The target is 4-hydroxyphenylpyruvate dioxygenase from Burkholderiales.

Target sequence: MDFEPLPGADLHPEGLGLTYIDHLTNNVYRGRMAELAEFYERIFNFREIRYFDIEGQATGVKSKAMTSPCGKIRIPINEEGNDKAGQIQEYLDMYHGEGIQHIALGSTNLYDTVDGLQMNGIKLLNTSETYYELLPKRIPELQEPISELLARNILVDGQPGELLLQIFSENQLGPIFFEFIQRKGNSGFGEGNFKALFETMELDQMRRGVLKT

Starting binder: SEEEMEELLDKLGENMNVLYQLMFAIQEGVSLEEFYEQLLEQARDAGDEDMAEIAQAMLDIVRERAAQQ

Structure prediction before any mutation:
Amino acid sequence: MDFEPLPGADLHPEGLGLTYIDHLTNNVYRGRMAELAEFYERIFNFREIRYFDIEGQATGVKSKAMTSPCGKIRIPINEEGNDKAGQIQEYLDMYHGEGIQHIALGSTNLYDTVDGLQMNGIKLLNTSETYYELLPKRIPELQEPISELLARNILVDGQPGELLLQIFSENQLGPIFFEFIQRKGNSGFGEGNFKALFETMELDQMRRGVLKT
Amino acid sequence: SEEEMEELLDKLGENMNVLYQLMFAIQEGVSLEEFYEQLLEQARDAGDEDMAEIAQAMLDIVRERAAQQ
Repeated sequence: MDFEPLPGADLHPEGLGLTYIDHLTNNVYRGRMAELAEFYERIFNFREIRYFDIEGQATGVKSKAMTSPCGKIRIPINEEGNDKAGQIQEYLDMYHGEGIQHIALGSTNLYDTVDGLQMNGIKLLNTSETYYELLPKRIPELQEPISELLARNILVDGQPGELLLQIFSENQLGPIFFEFIQRKGNSGFGEGNFKALFETMELDQMRRGVLKT
Repeated sequence: SEEEMEELLDKLGENMNVLYQLMFAIQEGVSLEEFYEQLLEQARDAGDEDMAEIAQAMLDIVRERAAQQ
């Protein structure tokens, strides 16, 4: 196979292939979500997306996502869904105000990005081999090289032709965490990986006989 | 049932903060039982009855499956 140069090779020979901000998660105080959303809509002509299911009372978090007209800029906005303290309020207290909890950076080749991040000493979250053992059943006819995903702990969501590759860092600036993402046709946020990781952990624990005794 | 567990997992996966917490739990080697115990405690401390109900249901499922090994 004639391997094409990495998408960023001609444009960023010394970079890690991170070329854009895919999305930012904004935390706001209770009651401020509609105001910020209206600001984005009025000033920047952003539009609301309903890709984030609002869990309502079950999670205590209200969420709304704004997107640019072209769809390339996405800003999830989160606020506490009730009067009681939760994770959003804990973030706001730690940061003494509203701000960004999560920064997702888009990559032209996530395999090279991960290699570069690790060479620079960035710690990325690990994923067990069992996740990759189950992956072909979860996404049949996956065209990504599973051995290369496993080697780099890269997570996959979506379906053939509409894939999302993602991985998260341990390095946070306070409560802020980073995500590194490569979209191969999928416009989601990796929601399917919760179920996949749950099943992975359950199988791992069953195989080791490790349920705390 | 399996359908009830899938529905609960879908609800949890739609909450990016819970998804991120699970990923950190995996990194720290926290068991599924321990993860849901912590989630349940957090929900009860916050008075989030809906999340506490979901967390309790998942904790029951995890414990039951562990007992069947």

All structures and binding outcomes here come from computer prediction, not measurement.

What happens if the first step makes the binder edits Q21F+G47V+M58F? Q21 in helix 2 hydrogen-bonds to target Q87, loop residue G47 has no lasting contact, and M58 in helix 4 rests on target F198.

Result: The variant ranks lower, so the start remains the reference, the best design so far. No reliable binding geometry emerges to show which edit is responsible.

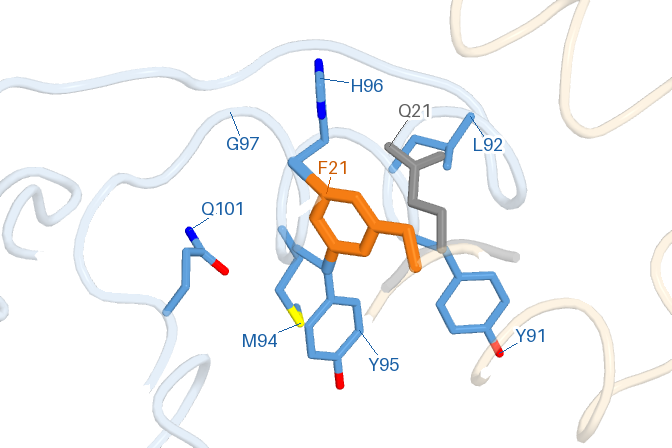
Q21F near target Y91, M94 and H96, with the old side chain gray, the new one orange and target residues blue. Throughout, dashed lines are the polar contacts of just the one model drawn; the text follows the consensus of the predictions, so the two can differ.

What does I26N do to a helix 2 position that lies against target L197 and M201?

Result: It is expected to help greatly and becomes the reference. N26 keeps only the M201 contact, while the binder shifts, bringing its M16, L19 and Y20 against target H102, F168 and L125, respectively. A smaller, polar side chain may let the whole helix settle more favorably.

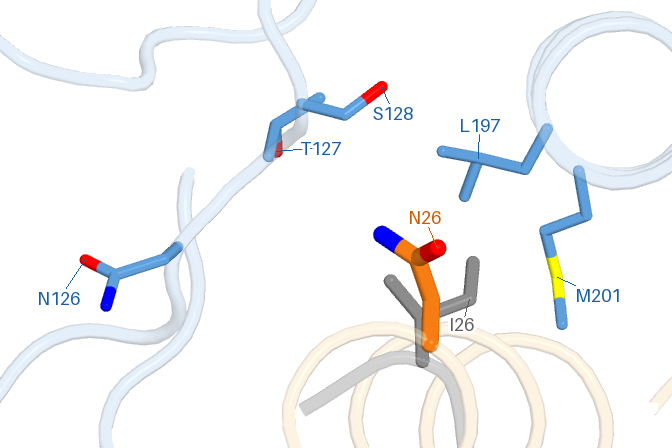
I26N with target S128, L197 and M201.

How about L19G+M23L, both in helix 2? L19 touches target F168, N193 and F194, while M23 meets target L125, L155, F168 and L197.

Result: This step ranks far below the reference. The binder sits differently, with G19 only grazing target F194 and L23 retaining target L125 and F168. Glycine probably costs both packing and helix stability, though its effect is not isolated.

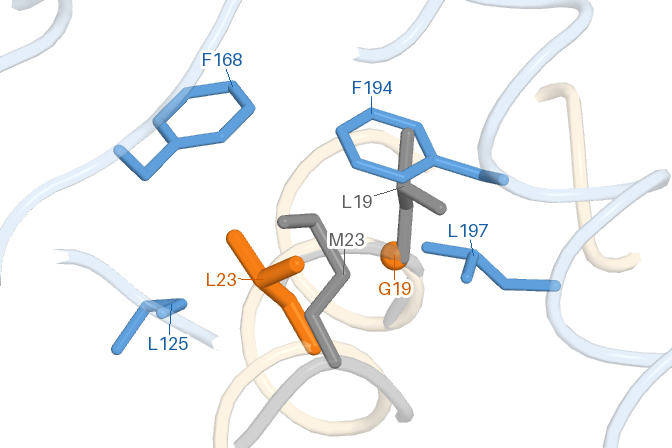
L19G+M23L with target L125, F168 and F194, the old binder overlaid on the new pose.

Where does G13K+M23Q+S31A land? G13 in helix 1 skims target E191 and F194, M23 occupies the hydrophobic patch just described, and loop residue S31 brushes target Q205.

Result: It ranks about level with the reference, which stays. K13 meets target E191, A31 still brushes target Q205, and Q23 keeps target L125 and L155 while hydrogen-bonding to T127. Binder E2 gains a salt bridge to target K195, but binder Y20 loses its bond to target S169. Gains and losses may cancel.

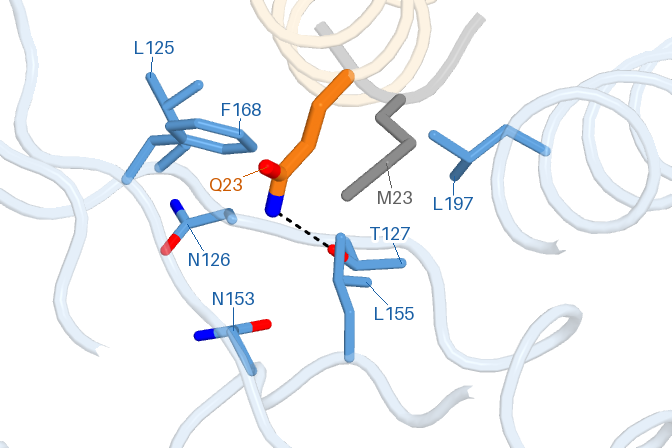
M23Q among target L125, T127 and L155.

What would you expect of L22M+L32I? L22 in helix 2 contacts target F194, L197 and M201, and L32 in helix 3 contacts target F198, M201, E202 and Q205.

Result: The pair is expected to hurt. Both positions keep their partners and M22 adds target F198, although binder Y20 loses its packing against target N171. Leucine's shape may simply fit better at one or both sites.

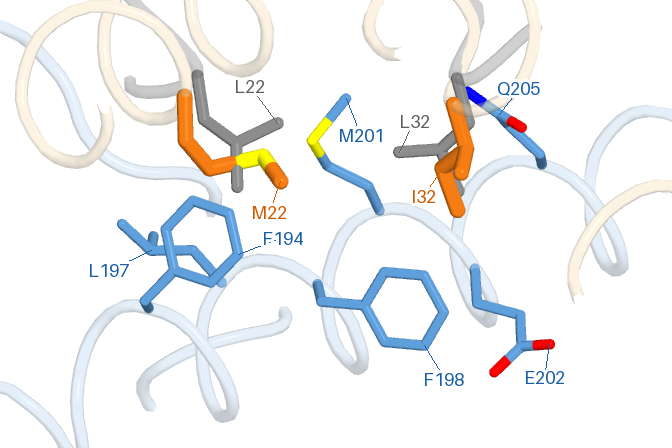
L22M+L32I beside target F194, F198 and M201.

And G13M+Y20L? G13 makes only glancing contact, while Y20 in helix 2 lies against target L125, F168, N171 and F177, hydrogen-bonding to N171 and the S169 backbone.

Result: The design ranks far lower and cannot be placed reliably on the target. Leucine has neither an aromatic ring nor a side-chain hydrogen-bonding group, a plausible cause, though M13 may contribute.

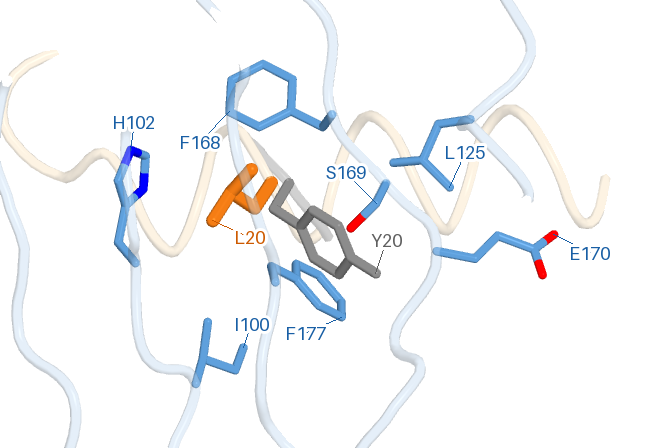
Y20L with target F168, S169 and F177.

How does G13I+Y20W fare, replacing the same lightly touching glycine and hydrogen-bonded tyrosine?

Result: It too is expected to hurt badly, with no dependable placement. Tryptophan may be too bulky here, or isoleucine may crowd position 13.

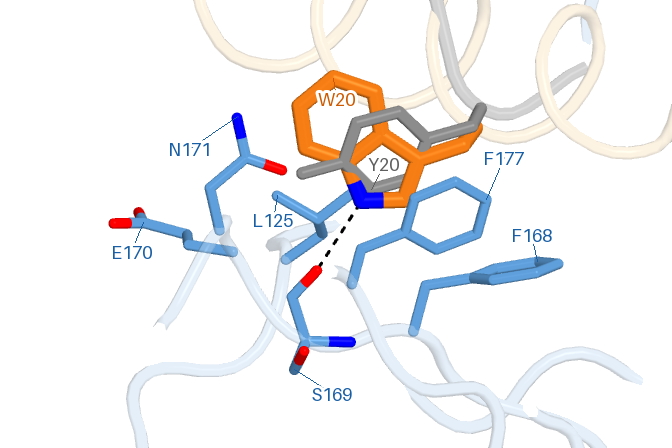
Y20W with target F168, N171 and F177.

What follows from N26F+R65I? N26 touches target M201, and R65 in helix 4 forms a salt bridge with target E202.

Result: The variant ranks far lower, its position on the target uncertain. A large hydrophobe at 26 may undo the earlier gain, but isoleucine at 65 also cannot form the salt bridge.

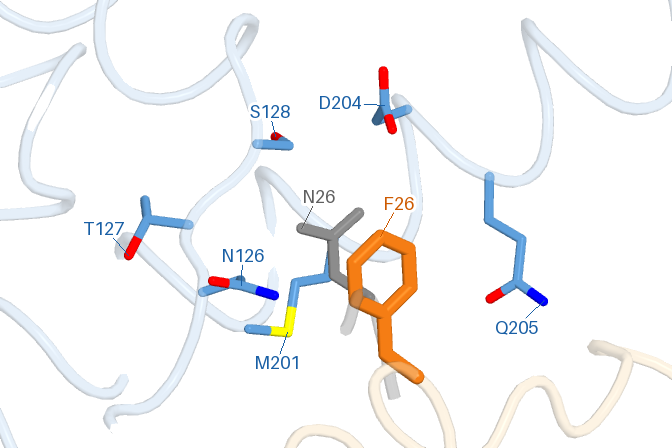
N26F near target S128, M201 and D204.

What about E6D+A46V? E6 in helix 1 pairs with target K195 but lies near the like-charged E199, and A46 in helix 3 grazes target H96.

Result: Little change is expected, and the reference stands. D6 keeps the salt bridge without the close approach to target E199, and V46 reaches target M94. Either acidic side chain seems adequate at position 6.

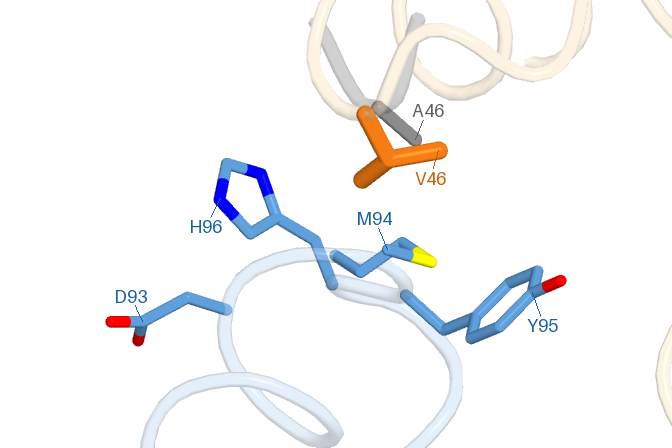
A46V beside target M94 and H96.

How does L9I compare, given that this helix 1 leucine nestles against target F194, K195 and F198?

Result: It ranks below the reference. I9 touches the same residues, so the contacts do not explain the drop.

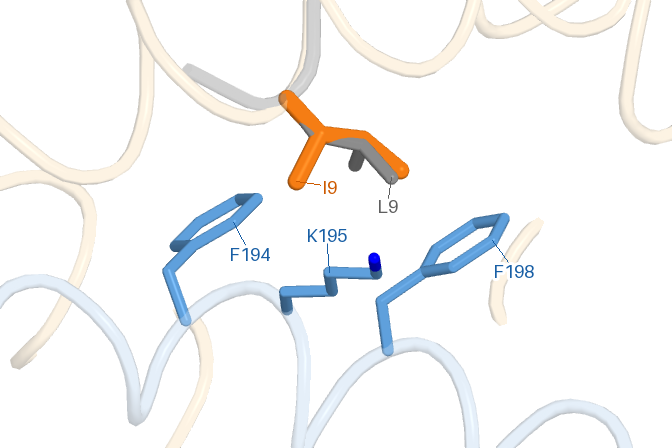
L9I with target F194, K195 and F198, the old binder overlaid on the new pose.

What does V62Q do in helix 4, where the valine leans on target F198?

Result: This edit is expected to hurt. Q62 only skims target F198 and E202, and binder Y20 loses its packing against target N171. A polar amide is probably a poorer partner for the phenyl ring.

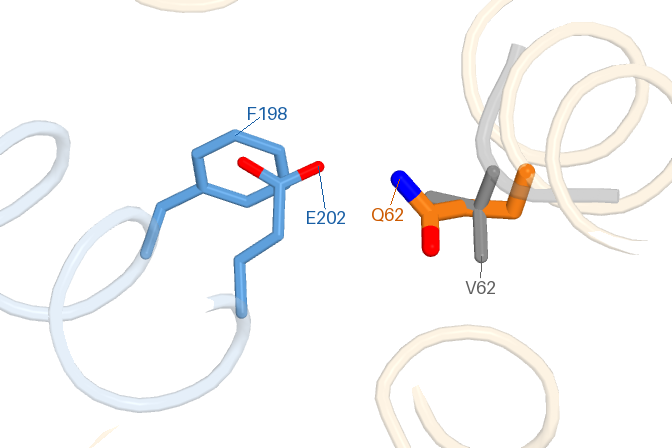
V62Q near target F198 and E202.

Where does L9Q+L12F+L22R lead? All three leucines touch target F194, with L9 also reaching target K195 and F198, and L22 target L197 and M201.

Result: The step ranks far lower and yields no trustworthy bound arrangement. Adding polarity, bulk and charge together likely disrupts this hydrophobic cluster.

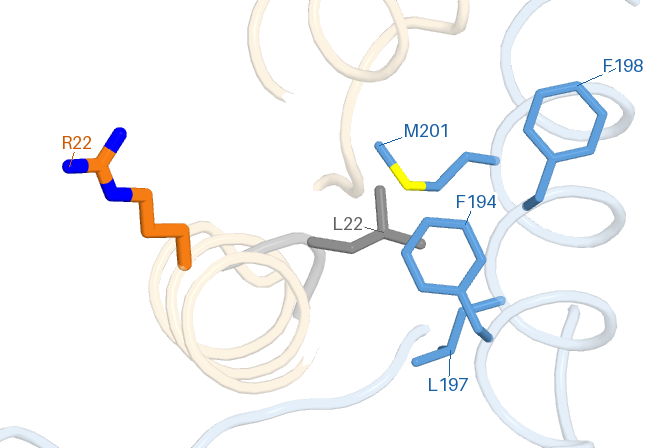
L22R with target F194, L197 and M201, the variant overlaid on the earlier pose.

What of L12M alone, at the helix 1 position that rests on target F194?

Result: It ranks lower. M12 still meets target F194, so the contacts offer no clear reason.

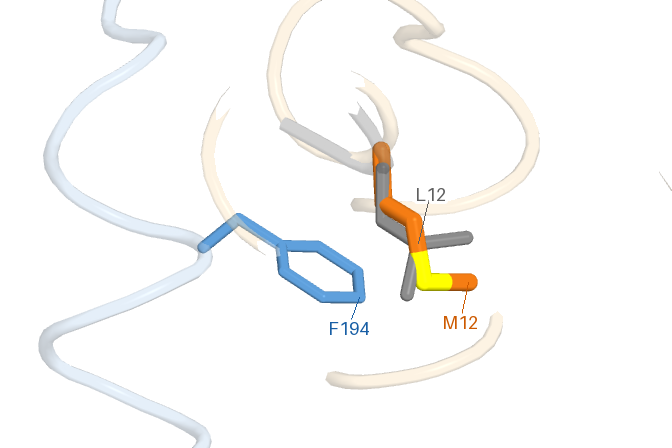
L12M beside target F194.

What do you predict for L19M+Y20H? L19 contacts target F168, N193 and F194, while Y20 sits among target L125, F168 and F177 and bonds to S169 and N171.

Result: The pair ranks higher and becomes the reference. M19 keeps the leucine's partners. H20 gives up target N171 but retains the other packing and the bond to the S169 backbone. A compact polar ring may suit this site, or flexible methionine may fit better; the step cannot separate the two.

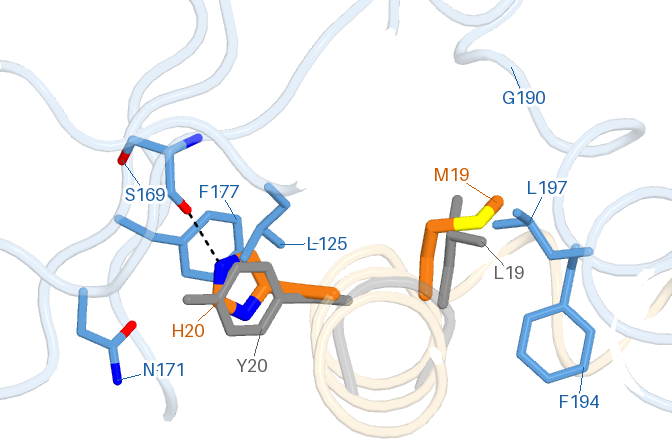
L19M+Y20H with target L125, S169, F177 and F194.

How does M23A+Y36F+A66I turn out? M23 covers target L125, L155, F168 and L197, Y36 in helix 3 touches target F198, and A66 in helix 4 has no lasting contact.

Result: Together the edits are expected to help, and they are carried forward. A23 makes only faint contact, F36 touches both target F194 and F198, and I66 still has no steady partner. Binder F24 gains target L125 and binder N26 hydrogen-bonds to the target S128 backbone, while binder M16 and L32 lose packing on target F168 and Q205, respectively. Alanine may let helix 2 approach the target loop, and phenylalanine may suit the aromatic patch, but no edit earns the credit alone.

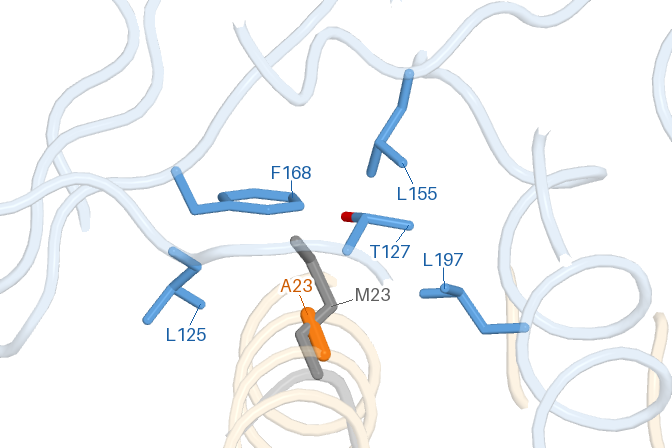
M23A among target L125, L155, F168 and L197.

The best design overall carries L19M+Y20H+M23A+I26N+Y36F+A66I and ranks far higher than the start, with a confidently predicted interface.

Final binder: SEEEMEELLDKLGENMNVMHQLAFANQEGVSLEEFFEQLLEQARDAGDEDMAEIAQAMLDIVRERIAQQ

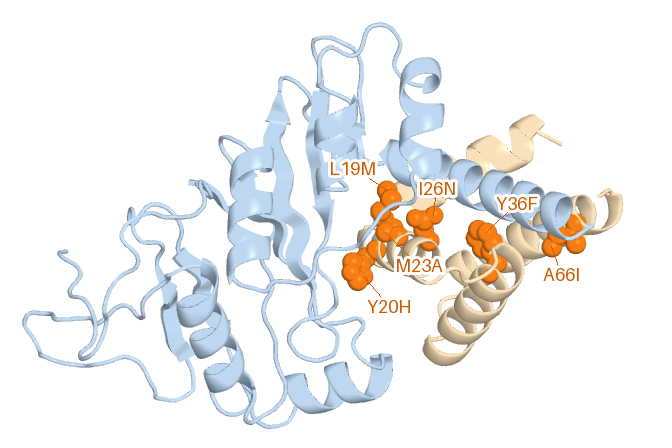
The whole final complex, target pale blue and binder pale orange, with side chains that differ from the start as orange spheres.

So what does this target want? The predictions favor hydrophobic cover for target F194, F198 and M201, supplied by binder positions including 9, 12, 19, 22, 32, 36, 58 and 62. Shape appears to matter: leucine outranks isoleucine at 9 and methionine at 12.

Along binder helix 2, they favor methionine at 19 paired with histidine at 20, whose ring packs while bonding to the target S169 backbone. Small, polar asparagine at 26 is the clearest single gain, and alanine can serve at 23, at least alongside its companion edits. The favored design also keeps binder Q27 bonded to target N126 and E170, an acid at 6 facing target K195, and arginine at 65 facing target E202.

The predictions argue against glutamine at 62. Less certainly, since these edits come in combinations, they also disfavor polar or charged residues at 9 and 22, glycine at 19, leucine or tryptophan at 20, and a bulky hydrophobe at 26.